The binder covers a mostly helical surface near the N-terminus of a peptidylprolyl isomerase from the Patescibacteria group, along with the edge of a strand from later in the chain. The patch mixes exposed hydrophobic side chains with plenty of acidic and polar ones.

The target sequence: MENVEVLEQYAIDAALNLDWKKAIEFNQKILIHNKKNVSALLRLGFAYFQNGDLDQAKKSYLKTLKLQPNNTTVKEQLERIKILQEKGAKKNNNINISFDPGLFLEVPGKTKSVVLVNIGQKNILAQLTVGEEVYLKPKKRRVEIRTKNNEYIGRIPDDLSKRLLLFLKAKSRYSVFVKEAGLNQIVIFIREESKGKKISRHISFPLNPLGGTKTEFDGDKNEEEEDLTDEDLLQLDVEKMAANIGNEDKEEYLPYDDDEEDAEE

The starting design, a 72-residue minibinder: GLKEYTEKEAKELKEERTKKARKEFAEIAKEEGIDIDLEEFNEKRDPLDYVEYGRYEMEPALKEAKEVFKKR

Co-folded model of the target and the binder:
Amino acid sequence: MENVEVLEQYAIDAALNLDWKKAIEFNQKILIHNKKNVSALLRLGFAYFQNGDLDQAKKSYLKTLKLQPNNTTVKEQLERIKILQEKGAKKNNNINISFDPGLFLEVPGKTKSVVLVNIGQKNILAQLTVGEEVYLKPKKRRVEIRTKNNEYIGRIPDDLSKRLLLFLKAKSRYSVFVKEAGLNQIVIFIREESKGKKISRHISFPLNPLGGTKTEFDGDKNEEEEDLTDEDLLQLDVEKMAANIGNEDKEEYLPYDDDEEDAEE
Amino acid sequence: GLKEYTEKEAKELKEERTKKARKEFAEIAKEEGIDIDLEEFNEKRDPLDYVEYGRYEMEPALKEAKEVFKKR
Repeated sequence: MENVEVLEQYAIDAALNLDWKKAIEFNQKILIHNKKNVSALLRLGFAYFQNGDLDQAKKSYLKTLKLQPNNTTVKEQLERIKILQEKGAKKNNNINISFDPGLFLEVPGKTKSVVLVNIGQKNILAQLTVGEEVYLKPKKRRVEIRTKNNEYIGRIPDDLSKRLLLFLKAKSRYSVFVKEAGLNQIVIFIREESKGKKISRHISFPLNPLGGTKTEFDGDKNEEEEDLTDEDLLQLDVEKMAANIGNEDKEEYLPYDDDEEDAEE
Repeated sequence: GLKEYTEKEAKELKEERTKKARKEFAEIAKEEGIDIDLEEFNEKRDPLDYVEYGRYEMEPALKEAKEVFKKR
């Protein structure tokens, strides 16, 4: 007897919190009220897919196509399922992402969502699960993203790669998670876990390209720092620092091994 | 823990999420150079259907609409 609009918001909340079992439950309840609810069939297919229930996901998506024959989104999801089933692969990680509604919480300066470029093979991409942890692999001039099994997923765009290489060289640490996964596009979520001491006064991911507020701490001037707020510290303009570091670093050397070949180690 | 909603709150949240999804479609269309009538697109698709998905699922819908509108 629950209202369908309320159930719909519960189903969306569950999916956004990566609670796929509850998302399945709520969408099934909507379908009891109306078996032809296209929105619920589409959401149910996605929830089954993320939960690793490929046969049930396929069934829900096929029902969606009966009602929307031209739904390209569903057709691409069915292709993804086909790839997984043909390789004999399973999404054998119900990755036990500890249920964390804050996994993708944006924190100014410390988090960034990134669309990867030069993405990898479809059979690797098809296996990725939203919320799955993935890893930065710094190269000479670029940062790659790889699975825990060192499988290539894609590269971070050049401008952000240069910035990350500087912060990684300074011993900053990041966690990276899959935010969106498709056969032709991957979005990751990068979260700063700590900053290295040499770069601690600079922001990993400024909210705008020119940084936040101007601060006297762009150098090491303790006499002028006593009036800064926590917000001022978060808004340090690292672009000026990155430009200076780039000149000092000379492009020939990175803190990690270079997989681009022929680099002198 | 899921938040409980009244019917009025659920309706308001639906409107907010739909607006956000419409904005995301407009941003993708701009970034990908997909020149279509976004008001017509939004009438033919329910943007709320894509809130859980993401760019991978939203972009193909825009490209499909571009092909359909191109033939008129």

All structures and binding effects here are computed, so don't read them as measurements. Each variant is built on and compared with the best design so far, which I'll call the working design. Mutations are always in the binder, and target residues are labelled as such.

L13→R changes a first-helix leucine that rests against target Q9. Introducing it is predicted to lower binding sharply, and no reliable bound arrangement emerges. A long, charged side chain may be a poor fit for this small packing site.

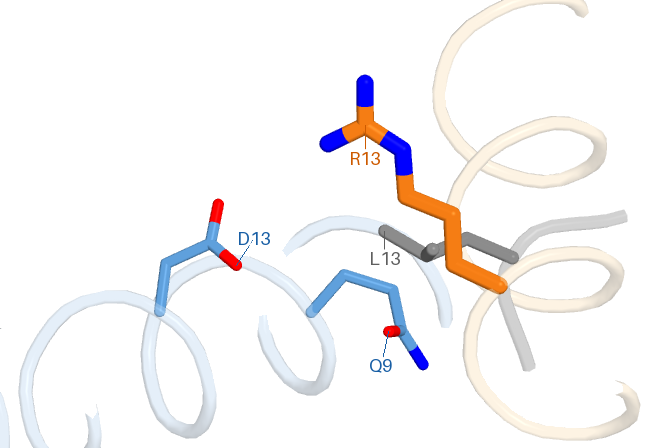
L13→R overlaid on the earlier pose, with the old side chain gray, the new one orange, and target Q9 and D13 blue. In every panel, a dashed line is a polar contact in that particular model; the text follows the consensus of the predictions, so the two can differ.

Y53→M/R55→K/P60→Q touches several sites. Loop residue Y53 lies against target L42 and F46 and hydrogen-bonds to the L42 backbone. In the fourth helix, R55's backbone bonds to target E180, and P60 meets target T72 and E76. Honestly, this mutant looks like a big step backward in the prediction, with no dependable pose. I suspect the lost tyrosine, but its effect isn't isolated.

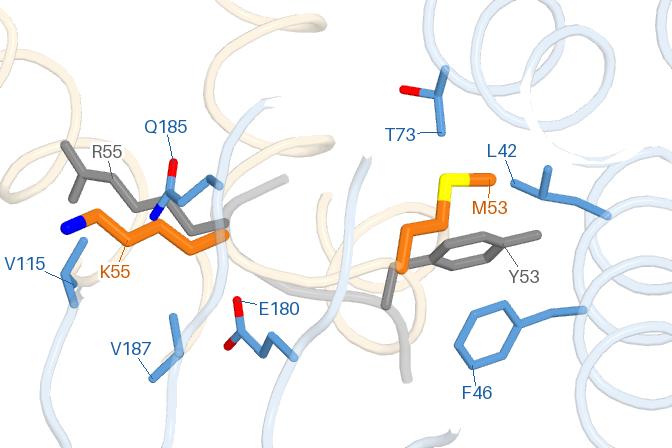
Y53→M/R55→K overlaid on the earlier pose, near target L42, F46, T73 and E180.

E43→K/Y53→L/R55→A replaces the same tyrosine and arginine, plus a second-helix glutamate with no lasting target contact. The variant's predicted affinity sinks far below the working design's, and its placement is uncertain. Leucine, like methionine, lacks tyrosine's ring and hydroxyl, though R55 changes both times too.

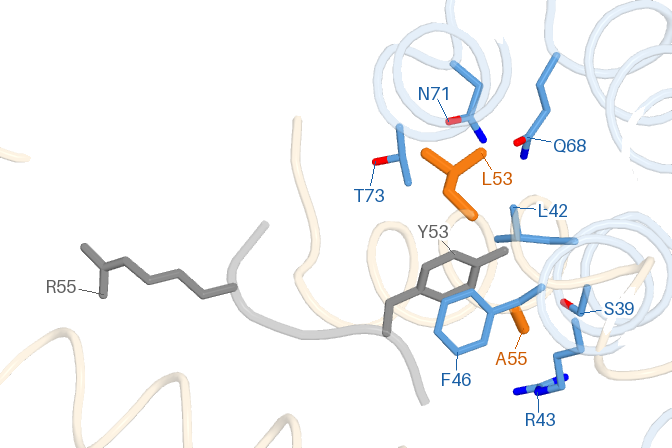
Y53→L/R55→A overlaid on the earlier pose, near target L42, R43, F46 and T73.

E52→I swaps a loop glutamate that sits among target I12, A15 and F46 and forms a salt bridge with target R43. It is expected to leave binding about as is, and isn't kept. Isoleucine retains the packing but loses the bridge, and binder L48's backbone bond to R43 goes too. Hydrophobic contact may offset the lost polar interactions.

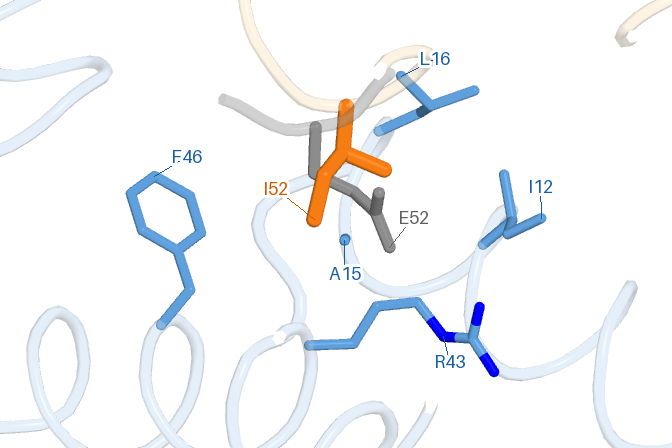
E52→I among target I12, A15, L16, R43 and F46.

Y5→R alters a tyrosine in the N-terminal loop that lies across target Q9, Y10 and D13, hydrogen-bonding to D13 and, through its backbone, to Y10. Introducing it will, by the model's estimate, greatly lower binding. No trustworthy pose remains. Arginine could in principle pair with the aspartate, so the flat ring is probably what matters.

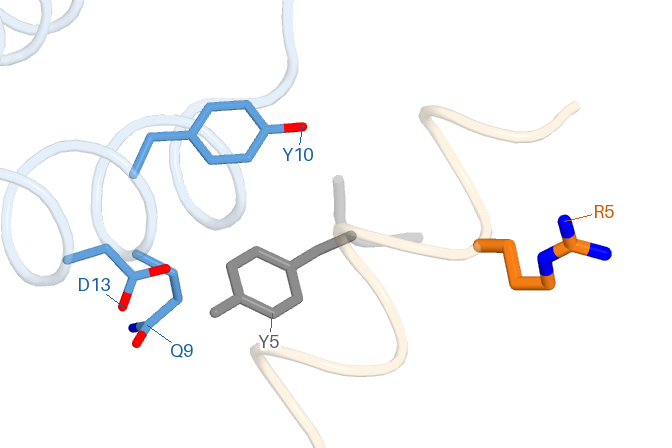
Y5→R overlaid on the earlier pose, beside target Q9, Y10 and D13.

K3→L/A10→F/Y56→F changes a lysine grazing target Y10, a first-helix alanine against target V6, and a fourth-helix tyrosine that bonds to target E76 and touches G182. Honestly, the modelled mutant looks like a major setback and can't be placed with confidence. Phenylalanine may crowd the space alanine fills, but the other mutations could contribute.

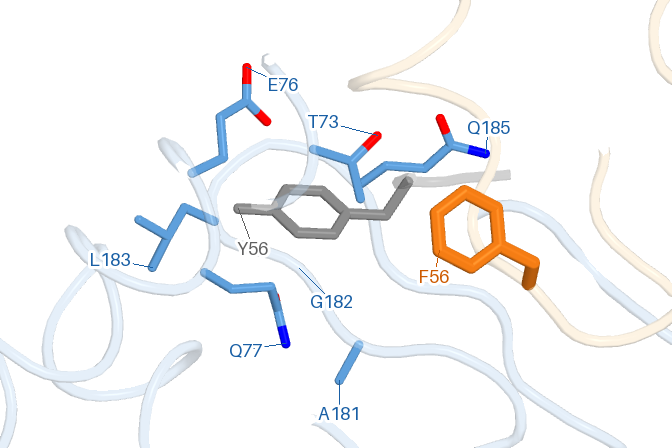
Y56→F overlaid on the earlier pose, near target E76, Q77, G182 and Q185.

D49→P/Y50→H/E52→R involves the third helix, where D49 bonds to target S39 and Y50 meets target T73, along with the glutamate paired with target R43. Computed affinity drops below the working design's. Positions 49 and 50 lose steady contact, while R52 shifts toward target A15, L16 and W20. Proline may disturb the helix, and target R43 may repel the new arginine.

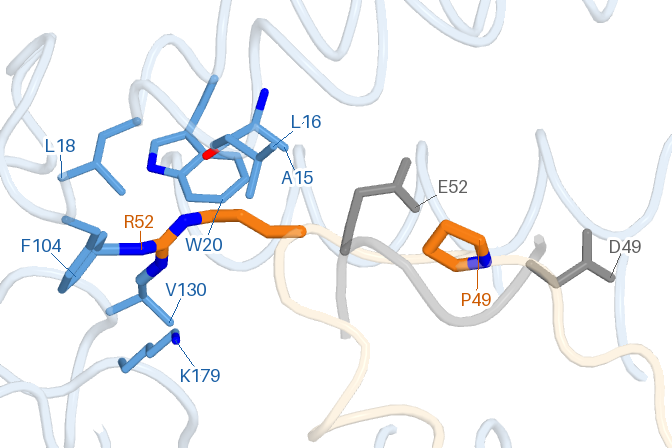
D49→P/E52→R with target A15, L16, L18 and W20.

P60→L replaces the fourth-helix proline lying against target T72 and E76. It is expected to improve binding, and becomes the working design. Leucine only brushes those residues here, so new contacts don't explain the gain. Proline lacks the backbone NH used in helical hydrogen bonding, so removing it plausibly steadies the helix.

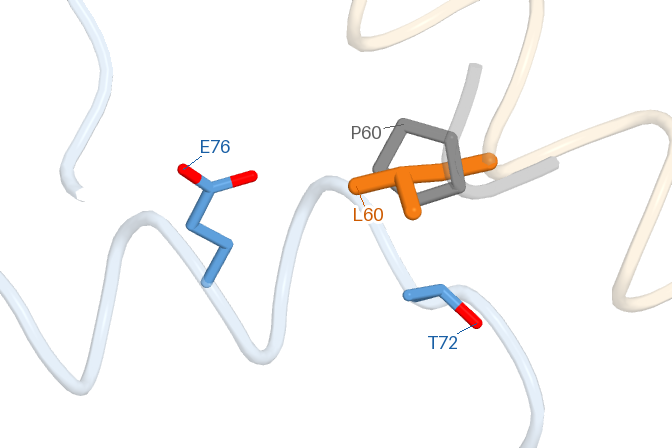
P60→L beside target T72 and E76.

K44→Y/Y56→L/E59→K alters a lysine grazing target Q68, a tyrosine now against target E76, N184 and Q185, and a glutamate with no regular partner. Introducing the set is predicted to raise binding, so it joins P60→L in the working design. Y44 and L56 make only glancing contacts, while K59 forms a salt bridge with target E180. That charge reversal is an appealing explanation, though none of these mutations is tested alone.

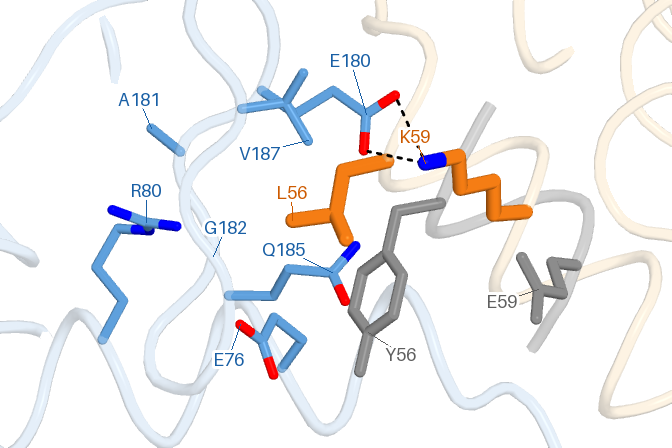
Y56→L/E59→K near target E76, R80, E180 and G182.

L13→V shortens the side chain resting on target Q9. Honestly, this mutant looks like a wash in the prediction, and leucine stays. Valine hardly reaches Q9, suggesting that arginine's trouble here comes from its charge or length more than from a lost leucine contact.

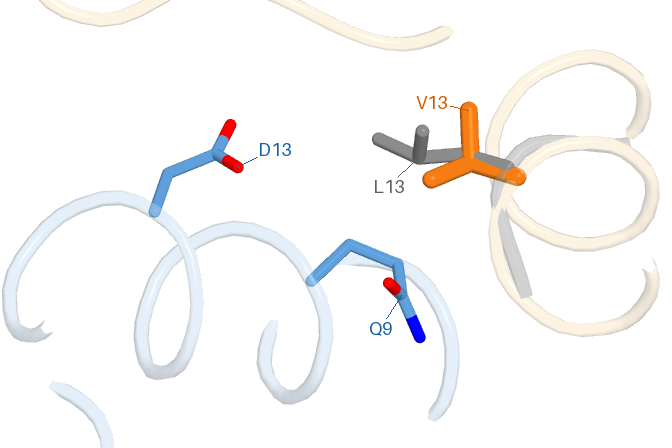
L13→V beside target Q9 and D13.

E64→F replaces a fourth-helix glutamate that meets target N70, N71 and T72, bonding to both the backbone and side chain of T72. Modelled affinity falls below the working design's. Phenylalanine still touches N70 and T72 but cannot make those hydrogen bonds, which this polar spot seems to favor.

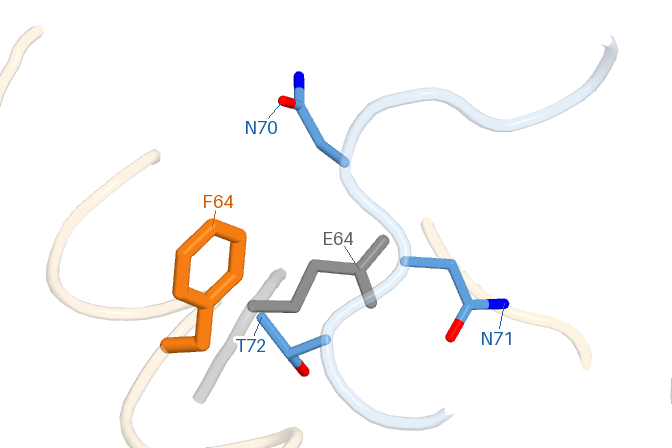
E64→F beside target N70, N71 and T72.

Y5→V puts a small branched residue in place of the ring spanning target Q9, Y10 and D13. It is expected to weaken binding severely, and yields no credible pose. Taken with the arginine result, this suggests that neither hydrophobicity nor hydrogen bonding alone can stand in for tyrosine.

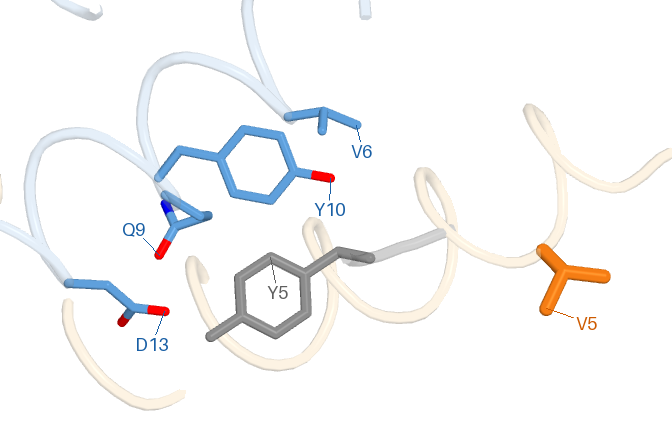
Y5→V overlaid on the earlier pose, with target V6, Q9, Y10 and D13.

E57→Y changes a fourth-helix residue that touches target T73 and bonds to it through the binder backbone. Introducing it should leave predicted binding about intact, and it isn't carried forward. Tyrosine adds hydrogen bonds to target E76, Q77 and the A181 backbone. These may merely replace bonds to water, for little net gain.

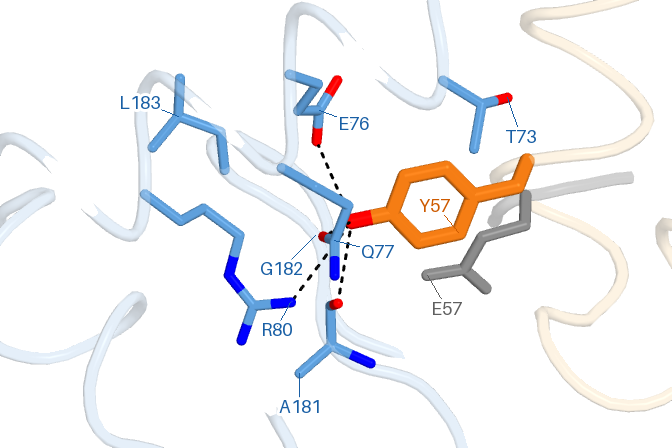
E57→Y among target T73, E76, Q77 and A181.

A10→T/R17→L/E52→Y changes the alanine on target V6, a first-helix arginine that bonds to target Q9 and pairs with D13, and the glutamate paired with target R43. Honestly, the computed result looks like a step backward. T10 meets target Q9, L17 only skims the surface, and Y52 keeps much of the old packing. Both salt bridges vanish, and since E52→I tolerates losing one, R17's is the likelier cost.

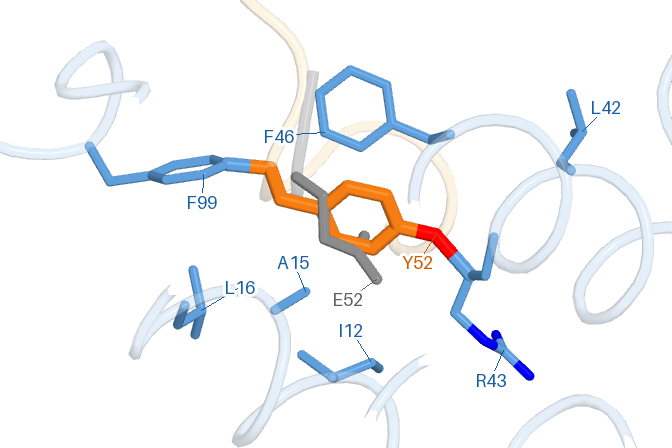
E52→Y among target I12, A15, R43 and F46.

L13→M/D49→Y/L60→V alters the leucine on target Q9, an aspartate bonded to target S39 and now paired with R43, and a leucine now settled against target T72 and E76. Predicted affinity sinks below the working design's. M13 and V60 keep their packing partners, while Y49 trades the aspartate's polar interactions for a bond to target Q68. That trade may be responsible, though it isn't isolated.

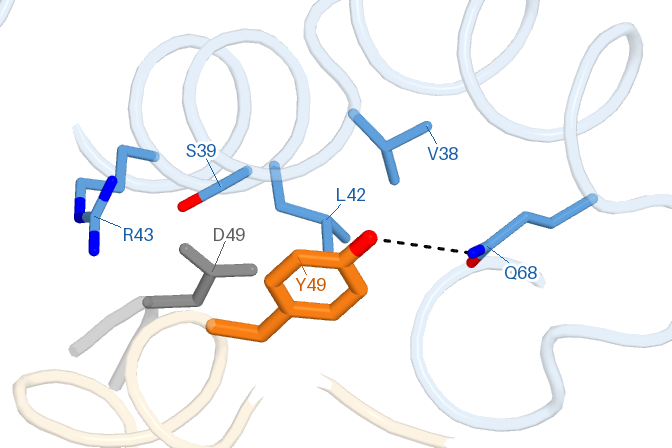
D49→Y near target V38, S39, L42, R43 and Q68.

R17→I/Y50→Q/L56→N replaces the arginine that engages target Q9, I12 and D13, the tyrosine on target T73, and a leucine in light contact with target E76, R80 and the stretch from E180 to G182. The set is expected to weaken binding drastically, and the model finds no convincing placement. Both variants that remove R17 fare badly, which points toward its salt bridge with D13, but each carries other mutations as well.

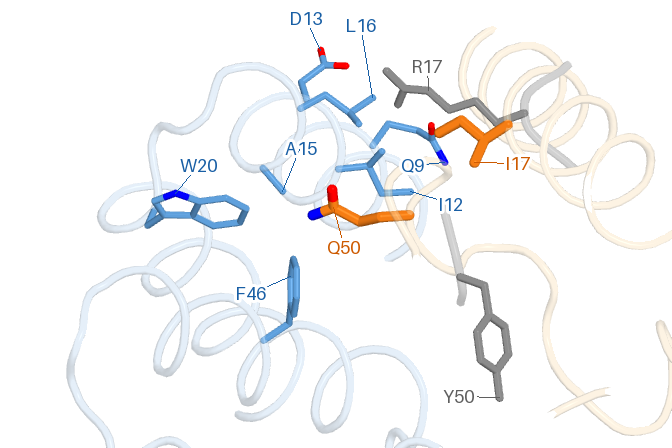
R17→I/Y50→Q overlaid on the earlier pose, near target Q9, I12, D13 and F46.

R45→A trims a loop arginine that leans on target Q68. Introducing it is predicted to lower binding. Alanine makes no steady contact, and binder Y50 and E52 lose touch with target T73 and I12, respectively. The arginine may therefore help position the neighboring stretch of the binder.

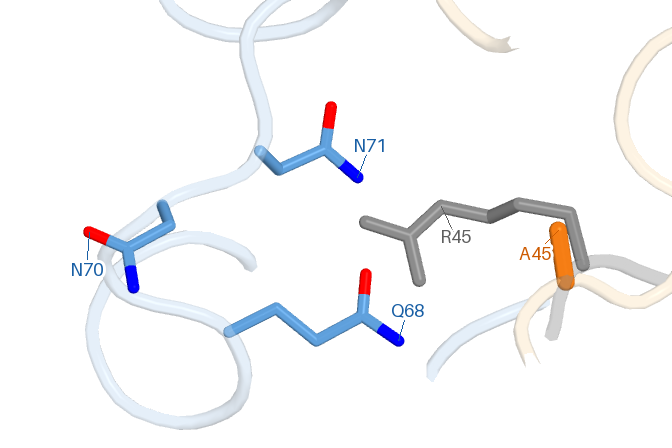
R45→A near target Q68, N70 and N71.

L60→T replaces the leucine that contacts target T72 and E76 and makes a backbone bond to T72. Honestly, the modelled mutant looks like a wash, so leucine stays. Threonine touches only T72, which fits the idea that escaping proline matters more here than leucine's packing.

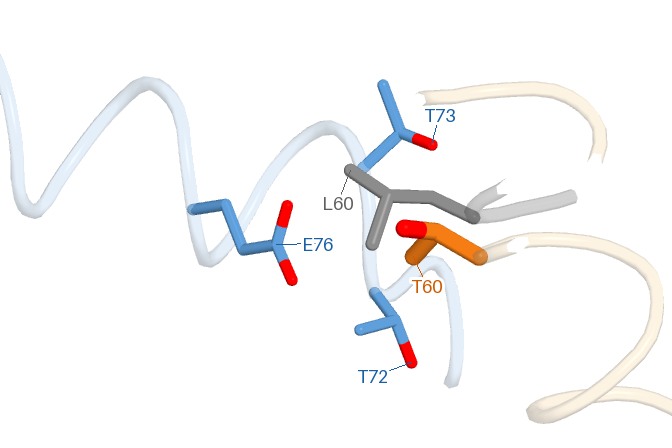
L60→T beside target T72, T73 and E76.

The best design overall carries K44→Y/Y56→L/E59→K/P60→L. Its predicted binding is far better than the starting design's, and its interface is modelled with confidence.

Its sequence: GLKEYTEKEAKELKEERTKKARKEFAEIAKEEGIDIDLEEFNEYRDPLDYVEYGRLEMKLALKEAKEVFKKR

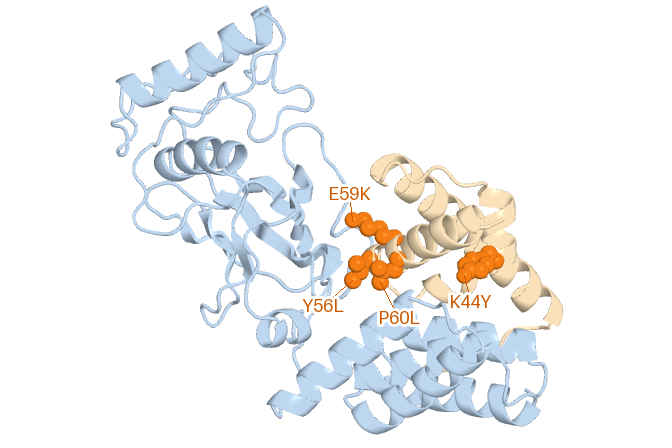
The whole final complex, with the target pale blue, the binder pale orange and the side chains that differ from the start as orange spheres.

For this target, the predictions favor a tyrosine at binder position 5 lying across target Q9, Y10 and D13, and a modest hydrophobic residue at 13. They also favor arginine at 45 against target Q68, a hydrogen-bonding glutamate at 64 beside target T72, and leucine or threonine over proline at 60. Evidence from combined mutations is less direct, but supports binder Y53 against target F46 and L42, along with matched charges: binder R17 with target D13, binder D49 with target R43, and binder K59 with target E180.

There is some freedom at 52, which accepts glutamate or isoleucine, and at 57, which accepts glutamate or tyrosine. The predictions argue against removing the ring at 5, putting arginine at 13, trimming 45 to alanine or placing phenylalanine at 64. More tentatively, they disfavor losing the tyrosine at 53, a hydrophobic replacement at 17 and extra bulk at 10.